Substitutions in an antibody Fv against a carboxymuconolactone decarboxylase-like protein

The target, a carboxymuconolactone decarboxylase-like domain-containing protein: MSDIVKEFNDYRAKMNDKILADNNKIVKRIFNLDTNAFQAGALDKKTKELLGLVASTVLRCDDCVKYHLEASYNEGITKEEISEALGIATLVGGTIVIPHLRRAHEYWDAIEHHNSQG

The starting Fv, heavy chain (HC) and light chain (LC): VH: EVQLVQSGAEVKEPGSSVKVSCKASGGSFSNSAFSWVRQAPGQGLEWMGVIIVIYGVTNYAQKFQGRVTITADESTTTVYMELSSLRSDDTALYYCARLYETDDDDDPGYKFFDPWGQGTLVTVSS VL: AIRMTQSPSSLSASVGDRVTITCRASQSILFFVNWYQQKPGKAPKVLIYGADNLHSGVPSRFSGSGSGTDFTLTISRLQPEDFATYYCQQTKDYPYSFGGGTKVEIK

Co-folded model of the target and the binder:
Amino acid sequence: MSDIVKEFNDYRAKMNDKILADNNKIVKRIFNLDTNAFQAGALDKKTKELLGLVASTVLRCDDCVKYHLEASYNEGITKEEISEALGIATLVGGTIVIPHLRRAHEYWDAIEHHNSQG
Amino acid sequence: EVQLVQSGAEVKEPGSSVKVSCKASGGSFSNSAFSWVRQAPGQGLEWMGVIIVIYGVTNYAQKFQGRVTITADESTTTVYMELSSLRSDDTALYYCARLYETDDDDDPGYKFFDPWGQGTLVTVSS
Amino acid sequence: AIRMTQSPSSLSASVGDRVTITCRASQSILFFVNWYQQKPGKAPKVLIYGADNLHSGVPSRFSGSGSGTDFTLTISRLQPEDFATYYCQQTKDYPYSFGGGTKVEIK
Repeated sequence: MSDIVKEFNDYRAKMNDKILADNNKIVKRIFNLDTNAFQAGALDKKTKELLGLVASTVLRCDDCVKYHLEASYNEGITKEEISEALGIATLVGGTIVIPHLRRAHEYWDAIEHHNSQG
Repeated sequence: EVQLVQSGAEVKEPGSSVKVSCKASGGSFSNSAFSWVRQAPGQGLEWMGVIIVIYGVTNYAQKFQGRVTITADESTTTVYMELSSLRSDDTALYYCARLYETDDDDDPGYKFFDPWGQGTLVTVSS
Repeated sequence: AIRMTQSPSSLSASVGDRVTITCRASQSILFFVNWYQQKPGKAPKVLIYGADNLHSGVPSRFSGSGSGTDFTLTISRLQPEDFATYYCQQTKDYPYSFGGGTKVEIK
């Protein structure tokens, strides 16, 4: 059984370092804004990660969905809460979201498995 | 030009609590975030926590979770740090610092500590 | 929590020397590192923010570089007033941890 959570996280970290080594000012500004936007403010971090999950699912960005699923898990968000959030995204995005919903549930199960091995 | 002035040195017994004040002047207190950083004698800097004043949101290093409380009083533009259940290894110089965020049109969103208070020595007698 | 490992812990150098101090993060912090200078009896002051941005009023002999996990502070021509302790700090995620410090001493 492969650890797809570890594989994704390693790939993401490696490729982010490569992207930032290019010193592209626009890219650095986007990363800066992203980090700041998901820090707790008027909304707590839990709420912000659920917002990111729903938006990413509607946009059908599978890598973005994987990231926000794990960030949500780390904030203590339950499977029931994830399912409701994904339901809202599916309603808003329509049936074209369903393939991404399948992959989101697959990845959530992988996150639970990854973190149960300790 | 923001300035941070801290309360005076304190000598405390083990098991007691200390509350250090940090008075801010100049700039917008409500729109600021403040951190507390301590430095034991001859040692390095240790981040304790932060408060985002406008939202009342705090975050504490796990080492201090349950013992530290950071609060802000907007009417007096003062930030407080209270550390309870003091031990001898809590003897340190305690700094407040503003967590400054750049908002220059060119490079917004970088964060660093500027300015710092003068530091408050807390001595916990052994 | 992200650990910042700073090296060396101390170094001896002469006026005019080029000095290099390194900081390694336990995980990628992209470019979210700051460098501070602290003189005895004084509060720290920021020199470099965001890995390579020189803070206002800081002499151009100070520079920073790096990304990901490995970062460097360089002083190109050490001056008498540069004998101090230097700290790196990450601001990628709470707690905003500091490195252990590097004391720069006169040889």

The site comprises helical target residues from Arg12 to Asn36, a loop from Gln39 to Ala42, and helical Lys45. Numbering is sequential along each chain; antibody residues carry HC or LC, and unprefixed residues are the target's. All structures and binding changes reflect a model's assessment of each variant's interface, not measurement. Each trial modifies the best design so far, called the baseline. The starting Fv cannot be placed reliably on the target.

1. Should the binder carry LC Y94R, in CDR-L3, its predicted affinity falls. Neither version adopts a dependable pose, so contacts cannot explain the difference. The baseline stands.

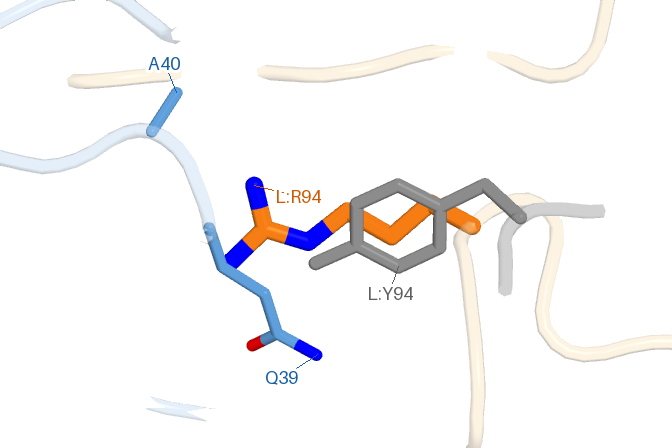
LC Y94R near target Gln39 and Ala40, with the old side chain gray, the new one orange and the target's residues blue. Here and below, any dashes link polar atoms that lie close in one sampled model; only those that persist from model to model count as bonds in the text.

2. With LC S28Y, in CDR-L1, the binder is predicted to bind far more tightly. A defined pose emerges, in which the tyrosine lies against Ala13, Asn16 and Asp17 and hydrogen-bonds to both the side chain and backbone of Asp17. A broad ring with a polar tip plausibly anchors the antibody where serine is too short. This becomes the baseline.

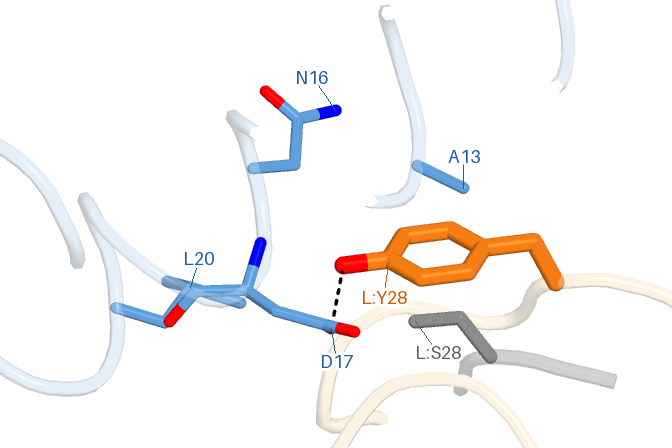
LC S28Y with target Ala13, Asn16, Asp17 and Leu20.

3. The computed outcome of LC F31Q, in CDR-L1, is a loss. The phenylalanine rests against Leu20, Lys28, Phe31 and Asn32, whereas glutamine offers only a hydrogen bond to Lys28. LC Leu30 also leaves Asn16, and the LC Asp52 salt bridge to Lys28 breaks. New polar contacts from CDR-H3 apparently fail to compensate, and the substitution is dropped.

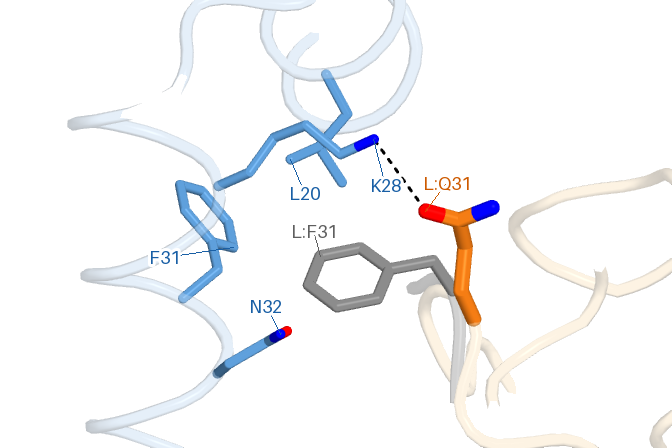
LC F31Q with target Leu20, Lys28, Phe31 and Asn32.

4. For HC D105Q, LC L30G and LC F32Y together, modelled binding is far worse than the baseline's, and the pose becomes uncertain. Beforehand, LC Leu30 covers Asn16 and Leu20, LC Phe32 meets Asn32 and Thr35, and HC Asp105 has no persistent contact. Removing the leucine side chain is a plausible cause, but is not tested alone. None is kept.

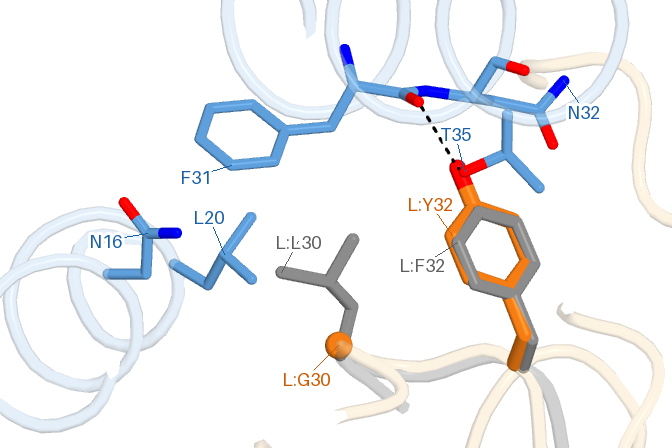
LC F32Y and LC L30G with target Asn16, Leu20, Phe31, Asn32 and Thr35.

5. Should the binder carry HC P108F and HC K111L, both in CDR-H3, its expected affinity rises. The proline contacts only Arg29; phenylalanine adds Leu33 and a backbone hydrogen bond to Asn32. Leucine settles against Asn36, which the lysine only grazes. The light chain gains packing on Phe31 and Gln39 but loses hydrogen bonds to Gln39. Greater nonpolar coverage may explain the gain, and the pair enters the baseline.

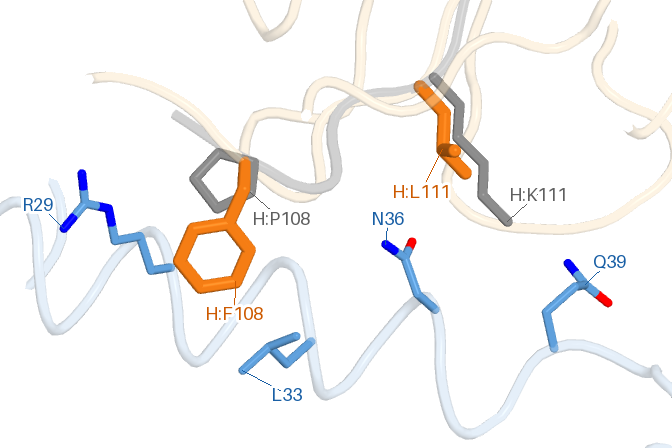
HC P108F and HC K111L with target Arg29, Leu33, Asn36 and Gln39.

6. With HC Y55S, in CDR-H2, the binder is predicted to bind about as tightly. The tyrosine's contact with Ala42 disappears, while LC Ser67 gains a hydrogen bond to Asp17. The ring seems dispensable in this setting, and the baseline is unchanged.

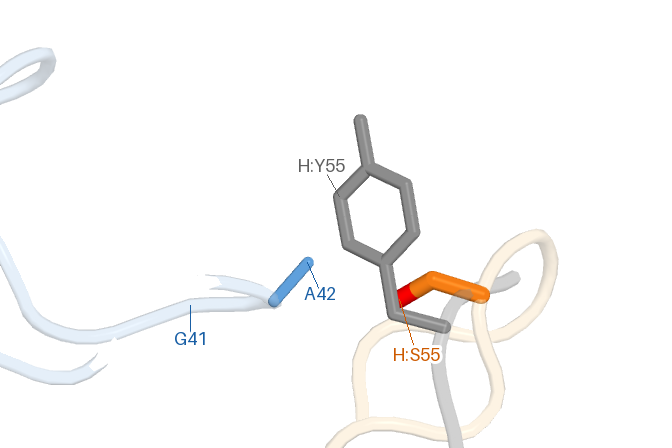
HC Y55S with target Gly41 and Ala42.

7. The computed outcome of HC V57T with LC F31L is a large loss. Threonine preserves the valine's packing on Gly41 and adds a hydrogen bond to its backbone. Leucine retains Leu20 and Lys28 but misses Phe31 and Asn32, and neighbouring CDR-L1 contacts lapse. The missing ring is the likelier cause, though the substitutions are not separated. Both are discarded.

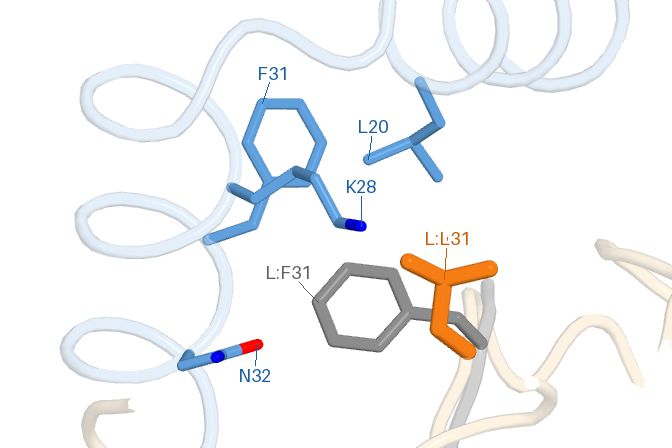
LC F31L with target Leu20, Lys28, Phe31 and Asn32.

8. For LC Y28R, LC K92Y and LC Y94H, modelled binding falls far below the baseline's. Arginine forms a salt bridge with Asp17 and still meets Ala13, but gives up the tyrosine's packing on Asn16 and Asp17. In CDR-L3, LC Tyr92 gains a backbone hydrogen bond to Gln39, while LC His94 scarcely reaches that residue. Charge pairing may be a poor exchange for ring packing here. The baseline stands.

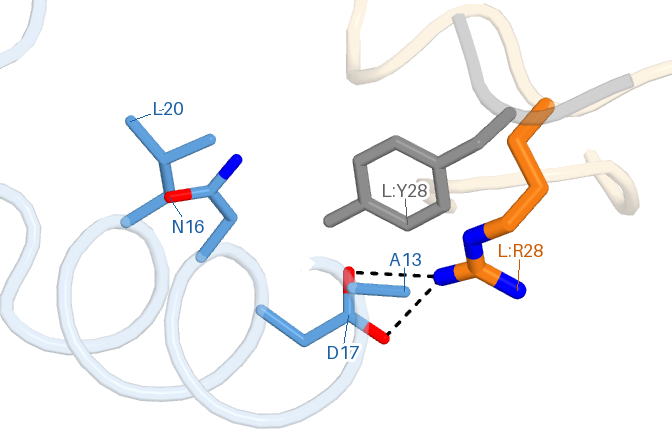
LC Y28R with target Ala13, Asn16, Asp17 and Leu20.

9. Should the binder carry LC F31Q, now on the baseline from trial 5, its predicted affinity falls sharply. Glutamine merely brushes Lys28 in place of the ring's broad contact. LC Leu30 loses Asn16 and LC Phe32 loses target Phe31, suggesting that the ring also helps seat its neighbours. The substitution is not kept.

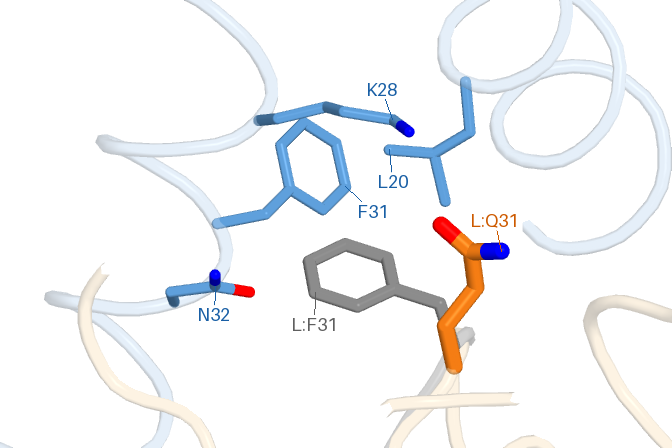
LC F31Q with target Leu20, Lys28, Phe31 and Asn32.

10. With HC V53L, LC F32H and LC Y94F, the binder is predicted to bind more tightly. Histidine gives up packing on Phe31 and Asn32 but stays against Thr35 and hydrogen-bonds to it, as suits a polar ring beside a hydroxyl. LC Phe94 keeps the tyrosine's contact with Gln39, and LC Asp93 reaches Lys45. HC position 53 makes no lasting contact either way. Credit cannot be divided, and all three are carried forward.

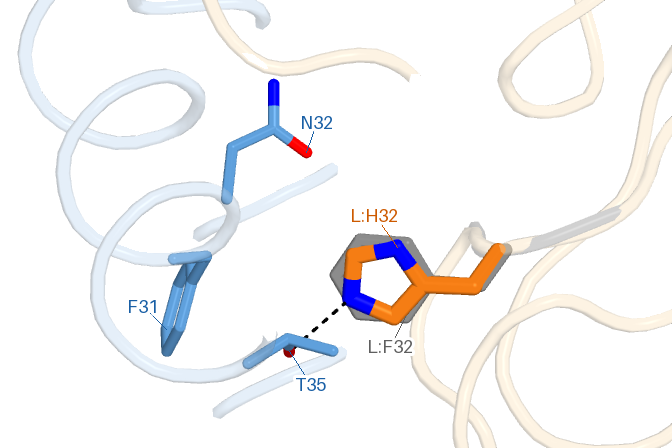
LC F32H with target Phe31, Asn32 and Thr35.

11. The computed outcome of HC Y110N, LC F31Q and LC H55E is essentially no change. Asparagine loses most of the tyrosine's contact with Asn32, and LC position 55 stays off the interface. This time glutamine keeps Leu20 while hydrogen-bonding to Lys28, and no other contacts are lost. Its cost may therefore depend on its surroundings, or be offset by the other substitutions. The baseline is retained.

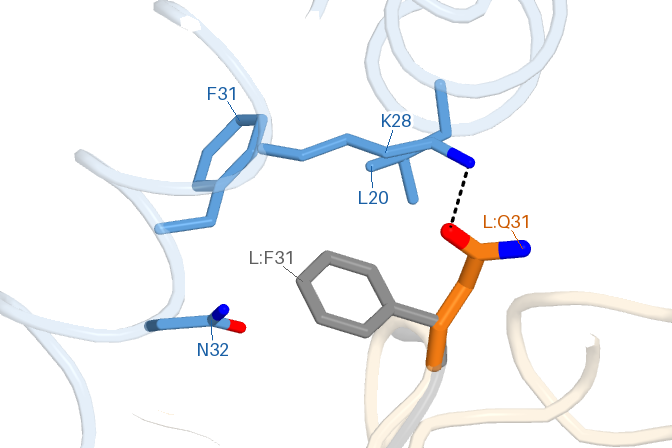
LC F31Q with target Leu20, Lys28, Phe31 and Asn32.

12. For HC T58A with LC L30F, modelled binding is better than the baseline's. HC position 58 has no stable contact in either form. Phenylalanine meets the same residues as leucine, namely Asn16, Leu20 and Phe31. The larger ring may fill this mostly nonpolar patch better, although the contacts alone do not explain the gain. Both join the baseline.

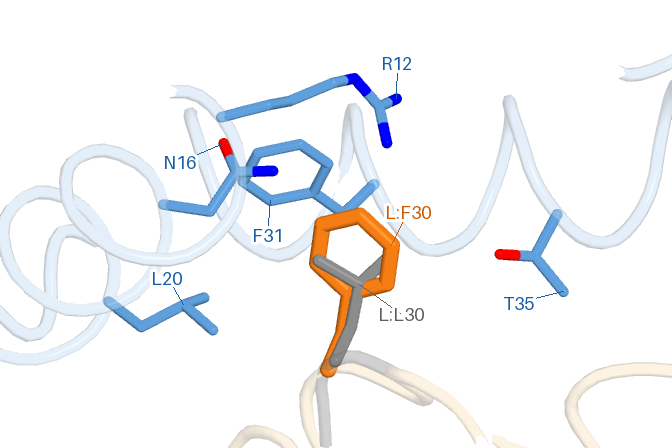
LC L30F with target Arg12, Asn16, Leu20, Phe31 and Thr35.

13. Should the binder carry LC F31P, its expected affinity drops steeply. Of the ring's former partners, proline only skims Asn32. LC Phe30 loses Asn16 and Phe31, and the LC Asp52 salt bridge to Lys28 breaks. Proline is compact and constrains the backbone, so it probably both vacates the patch and unsettles CDR-L1. It is rejected.

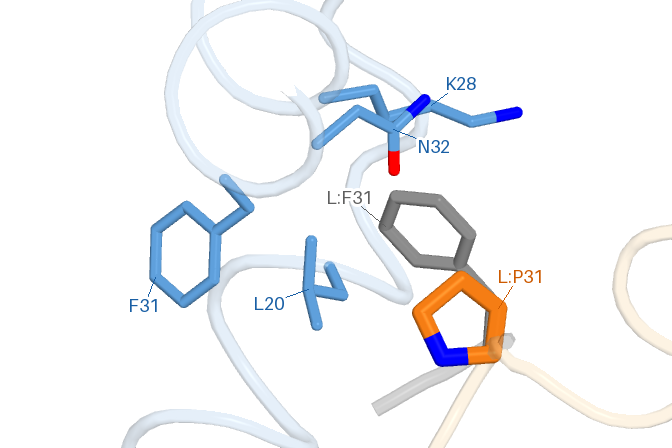
LC F31P with target Leu20, Lys28, Phe31 and Asn32.

14. With HC Y110N, LC F30L and LC F94R, the binder is predicted to bind less tightly. Asparagine gains a hydrogen bond to Asn32, and leucine keeps the phenylalanine's partners. Arginine exchanges packing on Gln39 and Ala40 for hydrogen bonds involving backbone atoms. Added polar contacts seem not to repay the lost aromatic surface, in keeping with trials 1 and 12. None is adopted.

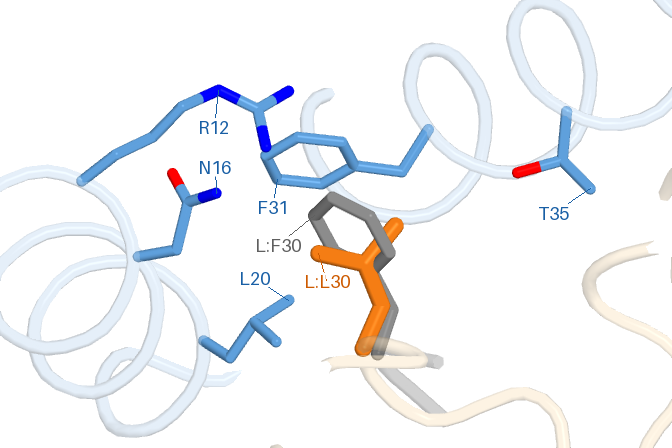
LC F30L with target Arg12, Asn16, Leu20, Phe31 and Thr35.

15. The computed outcome of HC Y55E with LC H32L is a loss. Glutamate trades packing on Gly41 and Ala42 for a hydrogen bond to the Ala42 backbone. Leucine still touches Thr35 but cannot hydrogen-bond to it and leaves Asn32, while LC Phe30 loses Asn16. Since serine is tolerated at HC position 55, the histidine may matter more, though the added charge could also contribute. The baseline stands.

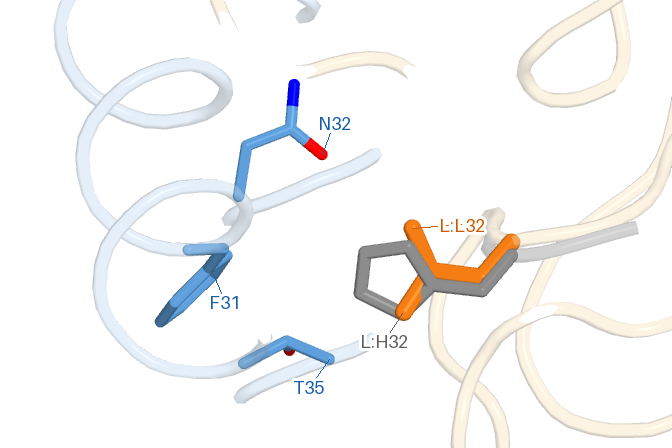
LC H32L with target Phe31, Asn32 and Thr35.

16. For HC Y55N, HC A58T and LC Y28S, modelled binding is far worse than the baseline's. Asparagine makes only glancing contact with Gly41 and Ala42, and HC position 58 remains clear of the target. Serine forfeits all the tyrosine's contacts with Ala13, Asn16 and Asp17. This reverses trial 2 and probably accounts for most of the loss. None is kept.

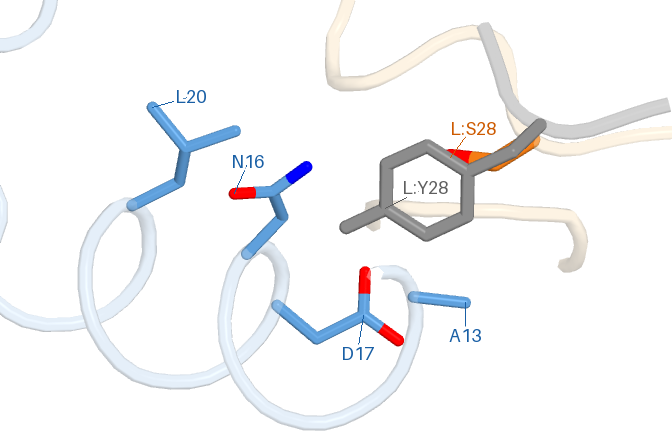
LC Y28S with target Ala13, Asn16, Asp17 and Leu20.

The best design is that of trial 12, with a confidently modelled interface and far better predicted binding than the start. It carries HC V53L, T58A, P108F and K111L, and LC S28Y, L30F, F32H and Y94F.

Final sequences: VH: EVQLVQSGAEVKEPGSSVKVSCKASGGSFSNSAFSWVRQAPGQGLEWMGVIILIYGVANYAQKFQGRVTITADESTTTVYMELSSLRSDDTALYYCARLYETDDDDDFGYLFFDPWGQGTLVTVSS VL: AIRMTQSPSSLSASVGDRVTITCRASQYIFFHVNWYQQKPGKAPKVLIYGADNLHSGVPSRFSGSGSGTDFTLTISRLQPEDFATYYCQQTKDFPYSFGGGTKVEIK

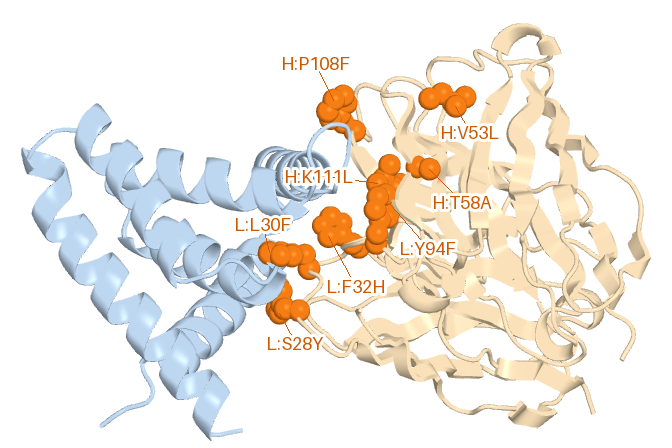
The final complex, with the target pale blue, the binder pale orange and side chains that differ from the start as orange spheres.

The predictions favor an aromatic CDR-L1 laid across the target's helical surface. The clearest preferences, each tested alone, are tyrosine at LC 28, which covers Ala13 to Asp17 and hydrogen-bonds to Asp17, and phenylalanine at LC 31, against Leu20, Lys28, Phe31 and Asn32. Combined substitutions lend weaker support to phenylalanine at LC 30, a hydrogen-bonding histidine at LC 32 beside Thr35, phenylalanine at LC 94 over Gln39 and Ala40, and hydrophobic residues at HC 108 and 111. Salt bridges from LC Asp52 to Lys28 and LC Asp93 to Lys45 accompany this packing, as do CDR-H3 backbone hydrogen bonds to Arg29, Asn32 and Asn36. HC 55 appears more forgiving. The predictions disfavor arginine at LC 94, proline at LC 31 and, in most settings, exchanging the CDR-L1 rings for smaller or flexible polar side chains, even when these add a hydrogen bond or salt bridge.